Our target was a CS domain-containing protein from Echinostomatoidea, with this sequence: MAQSKEATVPNYGILEPSSDTVILNLSIRGVKPAPKLTFFKNSSEAANGDILIDFKEKEFRFEFIGRNELANKRYRLRLCDLPGDLNTGRCKYKVIKDSVLIVLKKKDSSRAWLSDISSLDPVDDD

We began with this 92-residue minibinder: DDDLDYLSIKFYLKPGKFPDNYMLASKSKKLFVSIQFEEDDDGKEYWQIYAFLYEDDEIEPLLSEEKERSSVKEILKYGKDLLKKLVKKYGL

A model of the two together, with the target as the first chain:
Amino acid sequence: MAQSKEATVPNYGILEPSSDTVILNLSIRGVKPAPKLTFFKNSSEAANGDILIDFKEKEFRFEFIGRNELANKRYRLRLCDLPGDLNTGRCKYKVIKDSVLIVLKKKDSSRAWLSDISSLDPVDDD
Amino acid sequence: DDDLDYLSIKFYLKPGKFPDNYMLASKSKKLFVSIQFEEDDDGKEYWQIYAFLYEDDEIEPLLSEEKERSSVKEILKYGKDLLKKLVKKYGL
Repeated sequence: MAQSKEATVPNYGILEPSSDTVILNLSIRGVKPAPKLTFFKNSSEAANGDILIDFKEKEFRFEFIGRNELANKRYRLRLCDLPGDLNTGRCKYKVIKDSVLIVLKKKDSSRAWLSDISSLDPVDDD
Repeated sequence: DDDLDYLSIKFYLKPGKFPDNYMLASKSKKLFVSIQFEEDDDGKEYWQIYAFLYEDDEIEPLLSEEKERSSVKEILKYGKDLLKKLVKKYGL
């Protein structure tokens, strides 16, 4: 590797398609979904990078470490103090062309999260 | 018949730069168009456009495309026209 890479915070859009779901659309230019294989059901689905994600009760942490044509790319996103508890067992992510979708499931569907999440600043990972 | 939602704006690309991110939704809340301001490694600005279908607790990608940087008015018109085509195509 010719140089070390610092992680950057990806740009992201937010949609709240239902009362129990928030989706963050992270722009990861050049990322590609891996071909579907049965033994990869609970692992990284990017063909050209590694994804680490951790969902906790009021926060999540995401990291992308590029490989091959994305070897010089590293992204990190951590959001803390979410407006309510996550149903962590139902949270997931999906890789699509040029994006990683983070699917957040709420434990409590009685309140909309869109405006609150839109005002959160990503937290540095110390 | 378009809905327009503005998302909170964050300075993720450079300090002091205000990225324009927009999310358009059909009335059914099953079809979405996301318009995200982006900057490549050379500093060239562009729009990243996504379209999604959300149904039965699943999100399905419909397209991903890049457009040269244009005015917000122009890209919103593009996004609204795209969403209208998708509504007609899927009936959603």

The binder laid its strands across the target's sheet. On the target, a hydrophobic patch of L15, P17, I23, I96 and L101 adjoined a polar stretch of N11, N25 and S27, with charged residues such as R29, R90 and D98 around the rim. Every structure and binding outcome I describe was predicted by computer, and none was measured.

## Round 1: S8I, Y12R

First we evaluated S8I and Y12R, and the result was predicted to be a far looser binder than the starting design, our current lead. Binder position 8 made no lasting contact either way. The binder's loop tyrosine had rested against target N11 and Y12, while arginine kept only N11. Losing that aromatic contact may have hurt.

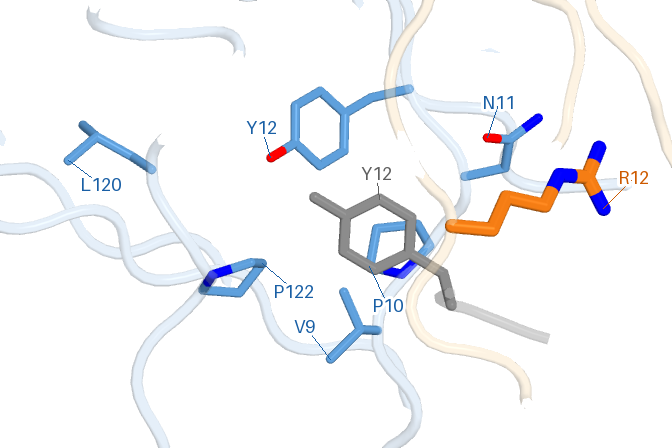
Binder swap Y12R, with the old side chain gray, the new one orange, and target residues including N11 and Y12 blue. The close-ups each come from a single predicted structure, whose polar contacts are dashed; a bond that most other predictions lack is treated as absent in the text.

## Round 2: L7M, K10L, F37M, Y46N

The predicted effect of L7M, K10L, F37M and Y46N was much weaker binding. Binder position 10 traded hydrogen bonds to the backbone of target S118 and L120 for contact with I14. The binder's Y46 had lain against target R29 and hydrogen-bonded to it, but the shorter asparagine hardly reached, a plausible cost. Contacts at the other two positions were unchanged.

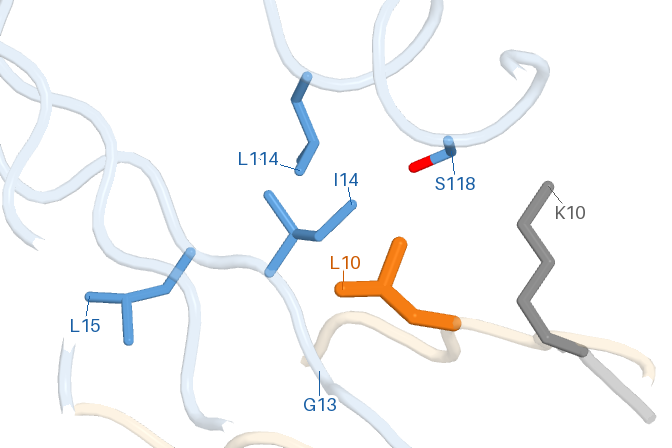
K10L near target I14 and S118, with the old binder laid onto the new pose.

## Round 3: K10H, S34T, Q48N, Y50K

Here we examined K10H, S34T, Q48N and Y50K, and modelled binding was diminished. Binder T34 gained a hydrogen bond to target N25, but H10 lost the lysine's bonds, and N48 only grazed target D98. Replacing binder Y50 removed hydrogen bonds to target S27 and the D98 backbone. Lysine lay against target I96 and D98, perhaps an awkward place to shield a charge from water.

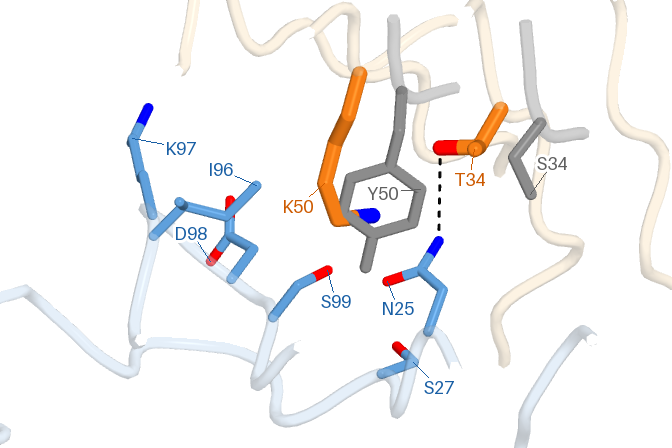
Y50K and S34T with target N25, S27, I96 and D98.

## Round 4: K10N, F37Q

According to the prediction, the K10N and F37Q variant bound far worse than the current lead. Binder position 10 again lost its hydrogen bonds, and position 37 lost its backbone bond to target N11. Methionine had kept that bond, so the strand may have shifted this time.

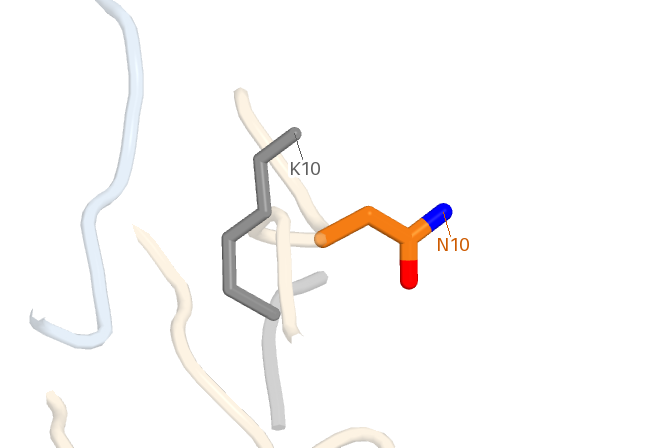
K10N, with the old binder laid onto the new pose and no target residue close enough to draw.

## Round 5: D40F, E58P

Next came D40F and E58P, which gave a far looser binder in the model. Binder F40 settled against target R29, while P58 gave up a salt bridge to target K92. Proline lacks the backbone hydrogen that strands use for pairing, so it may have disturbed the binder's fourth strand.

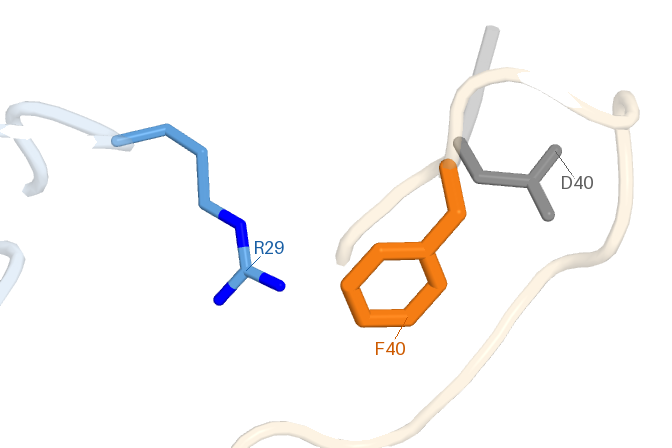
D40F beside target R29, with the old binder laid onto the new pose.

## Round 6: I9T, K10P, Y46F, D57E

The expected effect of I9T, K10P, Y46F and D57E was stronger binding, and all four swaps entered the current lead. Binder T9 now met target S118. F46 kept a ring against target R29 without the hydrogen bond, and E57 bridged to target R90 but no longer K105.

Notice that P10 also gave up the lysine's hydrogen bonds, so their loss alone probably did not explain the earlier setbacks. Proline may have stiffened the loop, but the contacts offered no clear reason for the gain.

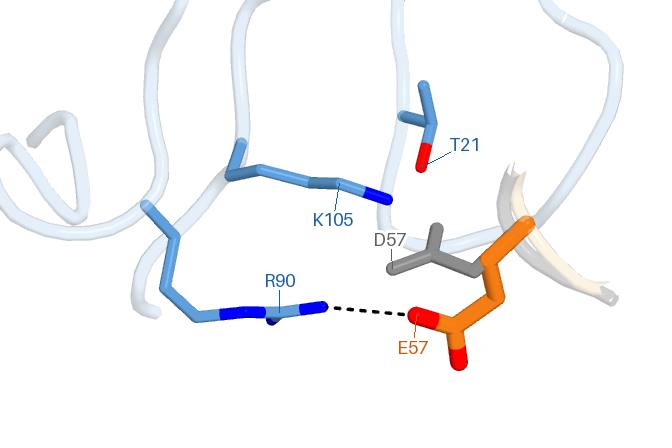
D57E with target T21, R90 and K105.

## Round 7: T9A, F11I, F32Y, E66D

We then examined T9A, F11I, F32Y and E66D, and predicted binding fell sharply. Binder A9 and I11 only brushed target S118 and Y12, where their predecessors had packed. Y32 hydrogen-bonded to the backbone of target P17 but left L15. D66 kept its bridge to target R29 while approaching the like-charged D98. The whole binder shifted, making blame hard to assign.

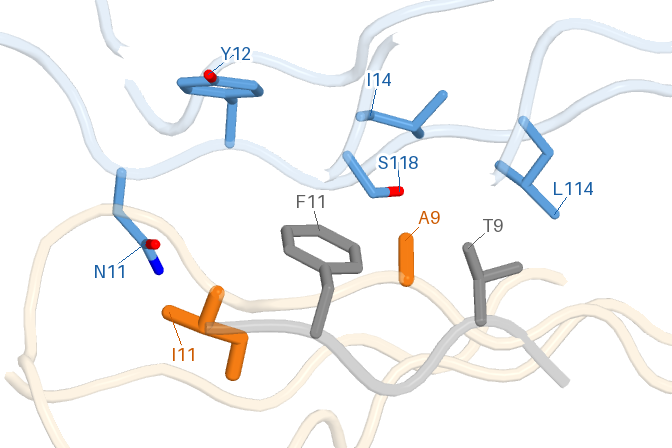
F11I and T9A near target Y12, I14 and S118, with the old binder laid onto the new pose.

## Round 8: Q36F, Y50I

In the prediction, the Q36F and Y50I variant bound better than the current lead, and both swaps were carried forward. On the binder's second strand, Q36 had hydrogen-bonded to target G13, N25 and S27; phenylalanine instead lay across N11, Y12, N25 and S27. On the third strand, I50 shed the tyrosine's hydrogen bonds but stayed against target D98 and S99.

Why might a ring suit a polar surface? Hydrogen bonds must repay the cost of displacing water, so broad packing can be worth more. Still, this round could not separate the two swaps.

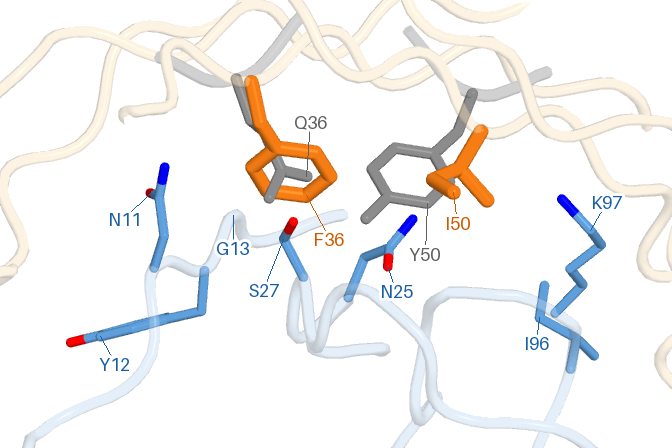
Q36F and Y50I with target N11, Y12, N25, S27 and I96.

## Round 9: L13F, F36E, D41I, I59V

We evaluated L13F, F36E, D41I and I59V, and the computed result was a far looser binder. Binder E36 replaced the ring's broad contact with a hydrogen bond to target N25, and I41 lost the salt bridge to target K73. Either could have mattered; the other swaps changed few contacts.

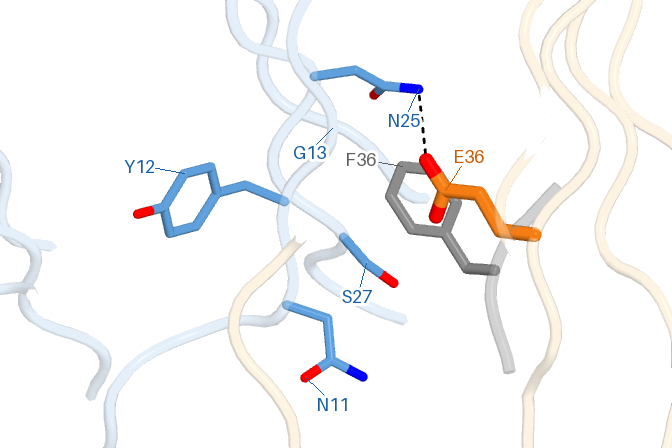
F36E with target N11, Y12, N25 and S27.

## Round 10: Q48R, R69G

With Q48R and R69G, binding was expected to be about the same, so the current lead stayed. Binder R48 formed a salt bridge with target D98 but also approached the positive R29, and the effects may have cancelled. Binder position 69 had no steady partner before or after.

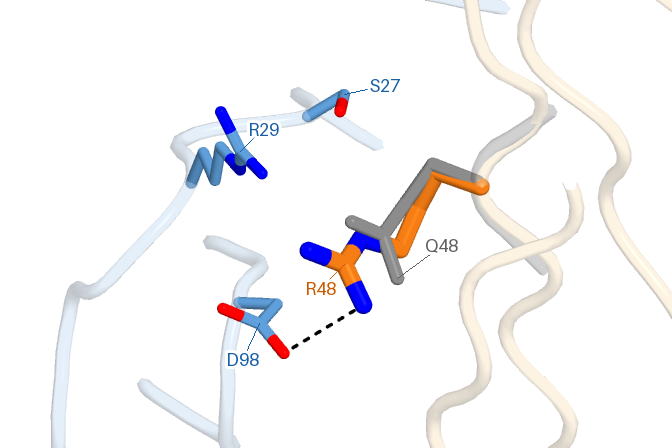
Q48R with target S27, R29 and D98.

## Round 11: M23Y, Y54R

Here the swaps were M23Y and Y54R, and modelled binding was greatly diminished. Binder Y23 kept target L15 but lost G13. Binder Y54 had covered target P17, T21 and I23, whereas arginine lay against P17 and S18, and the binder moved. A charge probably suited this largely nonpolar patch poorly.

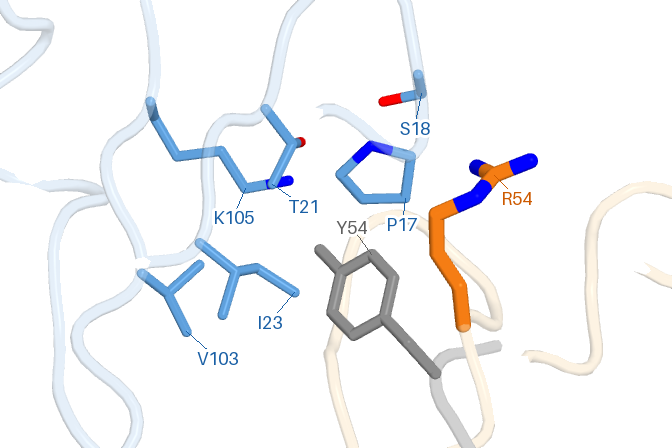
Y54R with target P17, S18, T21 and I23.

## Round 12: F36N, S64R

The F36N and S64R variant was predicted to bind far worse than the current lead. Binder N36 hydrogen-bonded to target N25 and S27, but the ring's packing was gone. R64 bridged to target D98 while sitting near the like-charged K97. The new polar contacts apparently did not make up the difference.

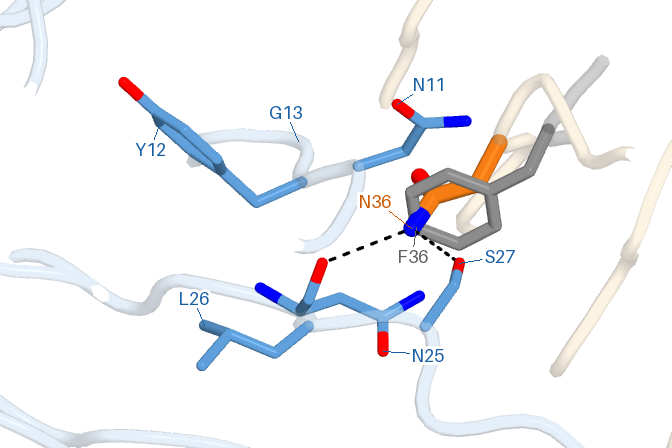
F36N with target N11, Y12, N25 and S27.

## Round 13: P10R, F36Q, Y54L, E57D

Then came P10R, F36Q, Y54L and E57D, yielding a much looser binder in the prediction. Binder Q36 regained hydrogen bonds to target G13 and N25 but did not cover N11 and Y12. L54 lost target T21, while R10 and D57 kept their partners. The two missing rings were therefore the likeliest causes.

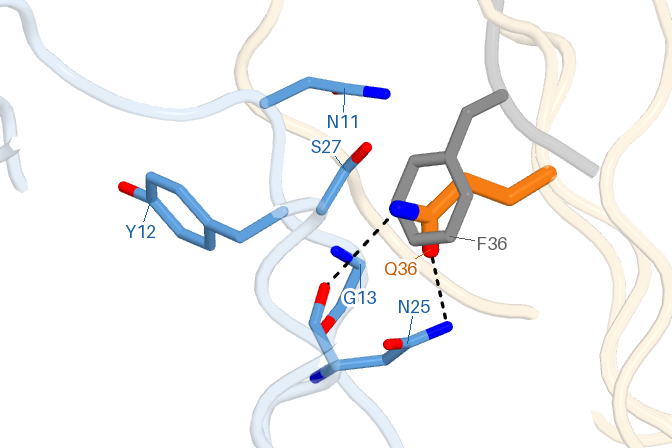
F36Q with target N11, Y12, G13 and N25.

## Round 14: F36Y, Q48D

The computed effect of F36Y and Q48D was far weaker binding. Binder Y36 preserved the ring's contacts and added hydrogen bonds to target N25, while D48 put a negative charge beside target D98. Repulsion was the simplest reading, though a cost of burying the tyrosine hydroxyl could not be excluded.

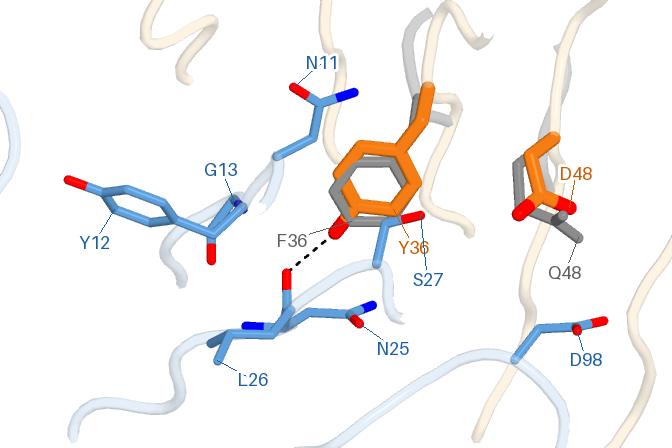
F36Y and Q48D with target N11, N25, S27 and D98.

## Round 15: T9S, F11Y

We examined T9S and F11Y, and predicted binding was essentially unaffected, so neither was kept. Binder Y11 reached target I14 and hydrogen-bonded to S118, while S9 held no steady contact. Meanwhile binder N21 lost its bond to the backbone of target Y12, possibly offsetting the gain.

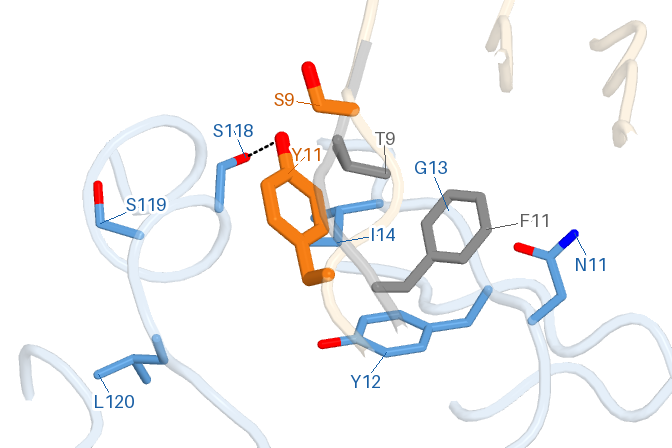
F11Y and T9S with target Y12, I14 and S118.

## Round 16: L7E, F11A, N21Y, Y54Q

According to the model, the L7E, F11A, N21Y and Y54Q variant bound far worse than the current lead. Binder Y21 exchanged hydrogen bonds to target N11 and Y12 for contact with G13, and Q54 lost target T21. Binder K29 and F32 also came off target P17. Those losses seemed more telling than the swaps at binder positions 7 and 11, which had little or no contact.

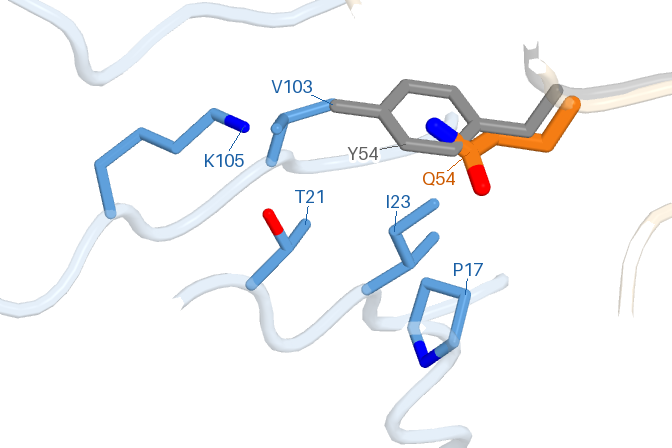
Y54Q with target P17, T21 and I23.

## What this target wanted

The best design came from round 8, carried I9T, K10P, Q36F, Y46F, Y50I and D57E, and was predicted to bind far better than the start, with a confidently modelled interface.

Here is its sequence: DDDLDYLSTPFYLKPGKFPDNYMLASKSKKLFVSIFFEEDDDGKEFWQIIAFLYEDEEIEPLLSEEKERSSVKEILKYGKDLLKKLVKKYGL

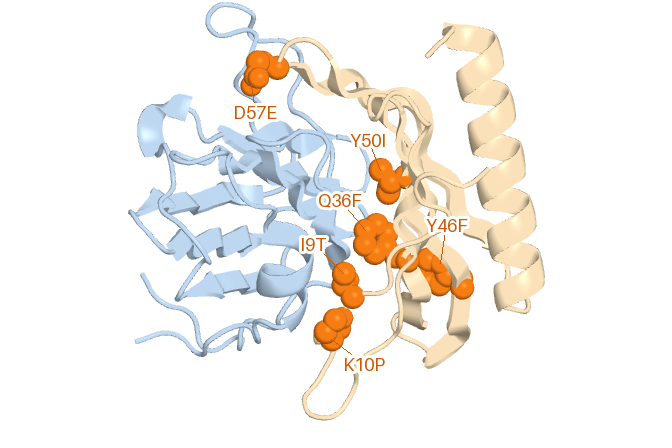
The final complex, with the target pale blue, the binder pale orange, and side chains that differ from the start as orange spheres.

The predictions favored broad packing across the target's sheet. That meant phenylalanine at binder position 36 over target N11, Y12, N25 and S27, together with isoleucine at binder position 50. The binder's M23, F32, F52, Y54, I59 and P61 covered the hydrophobic patch with nonpolar or aromatic side chains, and its F46 held a ring against target R29.

Around that core, the favored design used binder N21, S34 and E38 to hydrogen-bond with the polar stretch, and S64 with target D98. Acids at binder positions 41, 57 and 66 met target K73, R90 with K105, and R29, respectively.

The predictions disfavored designs with polar replacements at binder position 36, no ring at 46 or 54, an acid at 48, proline at 58, or a bulky residue at 21. Because swaps always came in groups, each of those preferences remained an inference. And as we saw repeatedly, an added hydrogen bond or salt bridge was no guarantee of better predicted binding.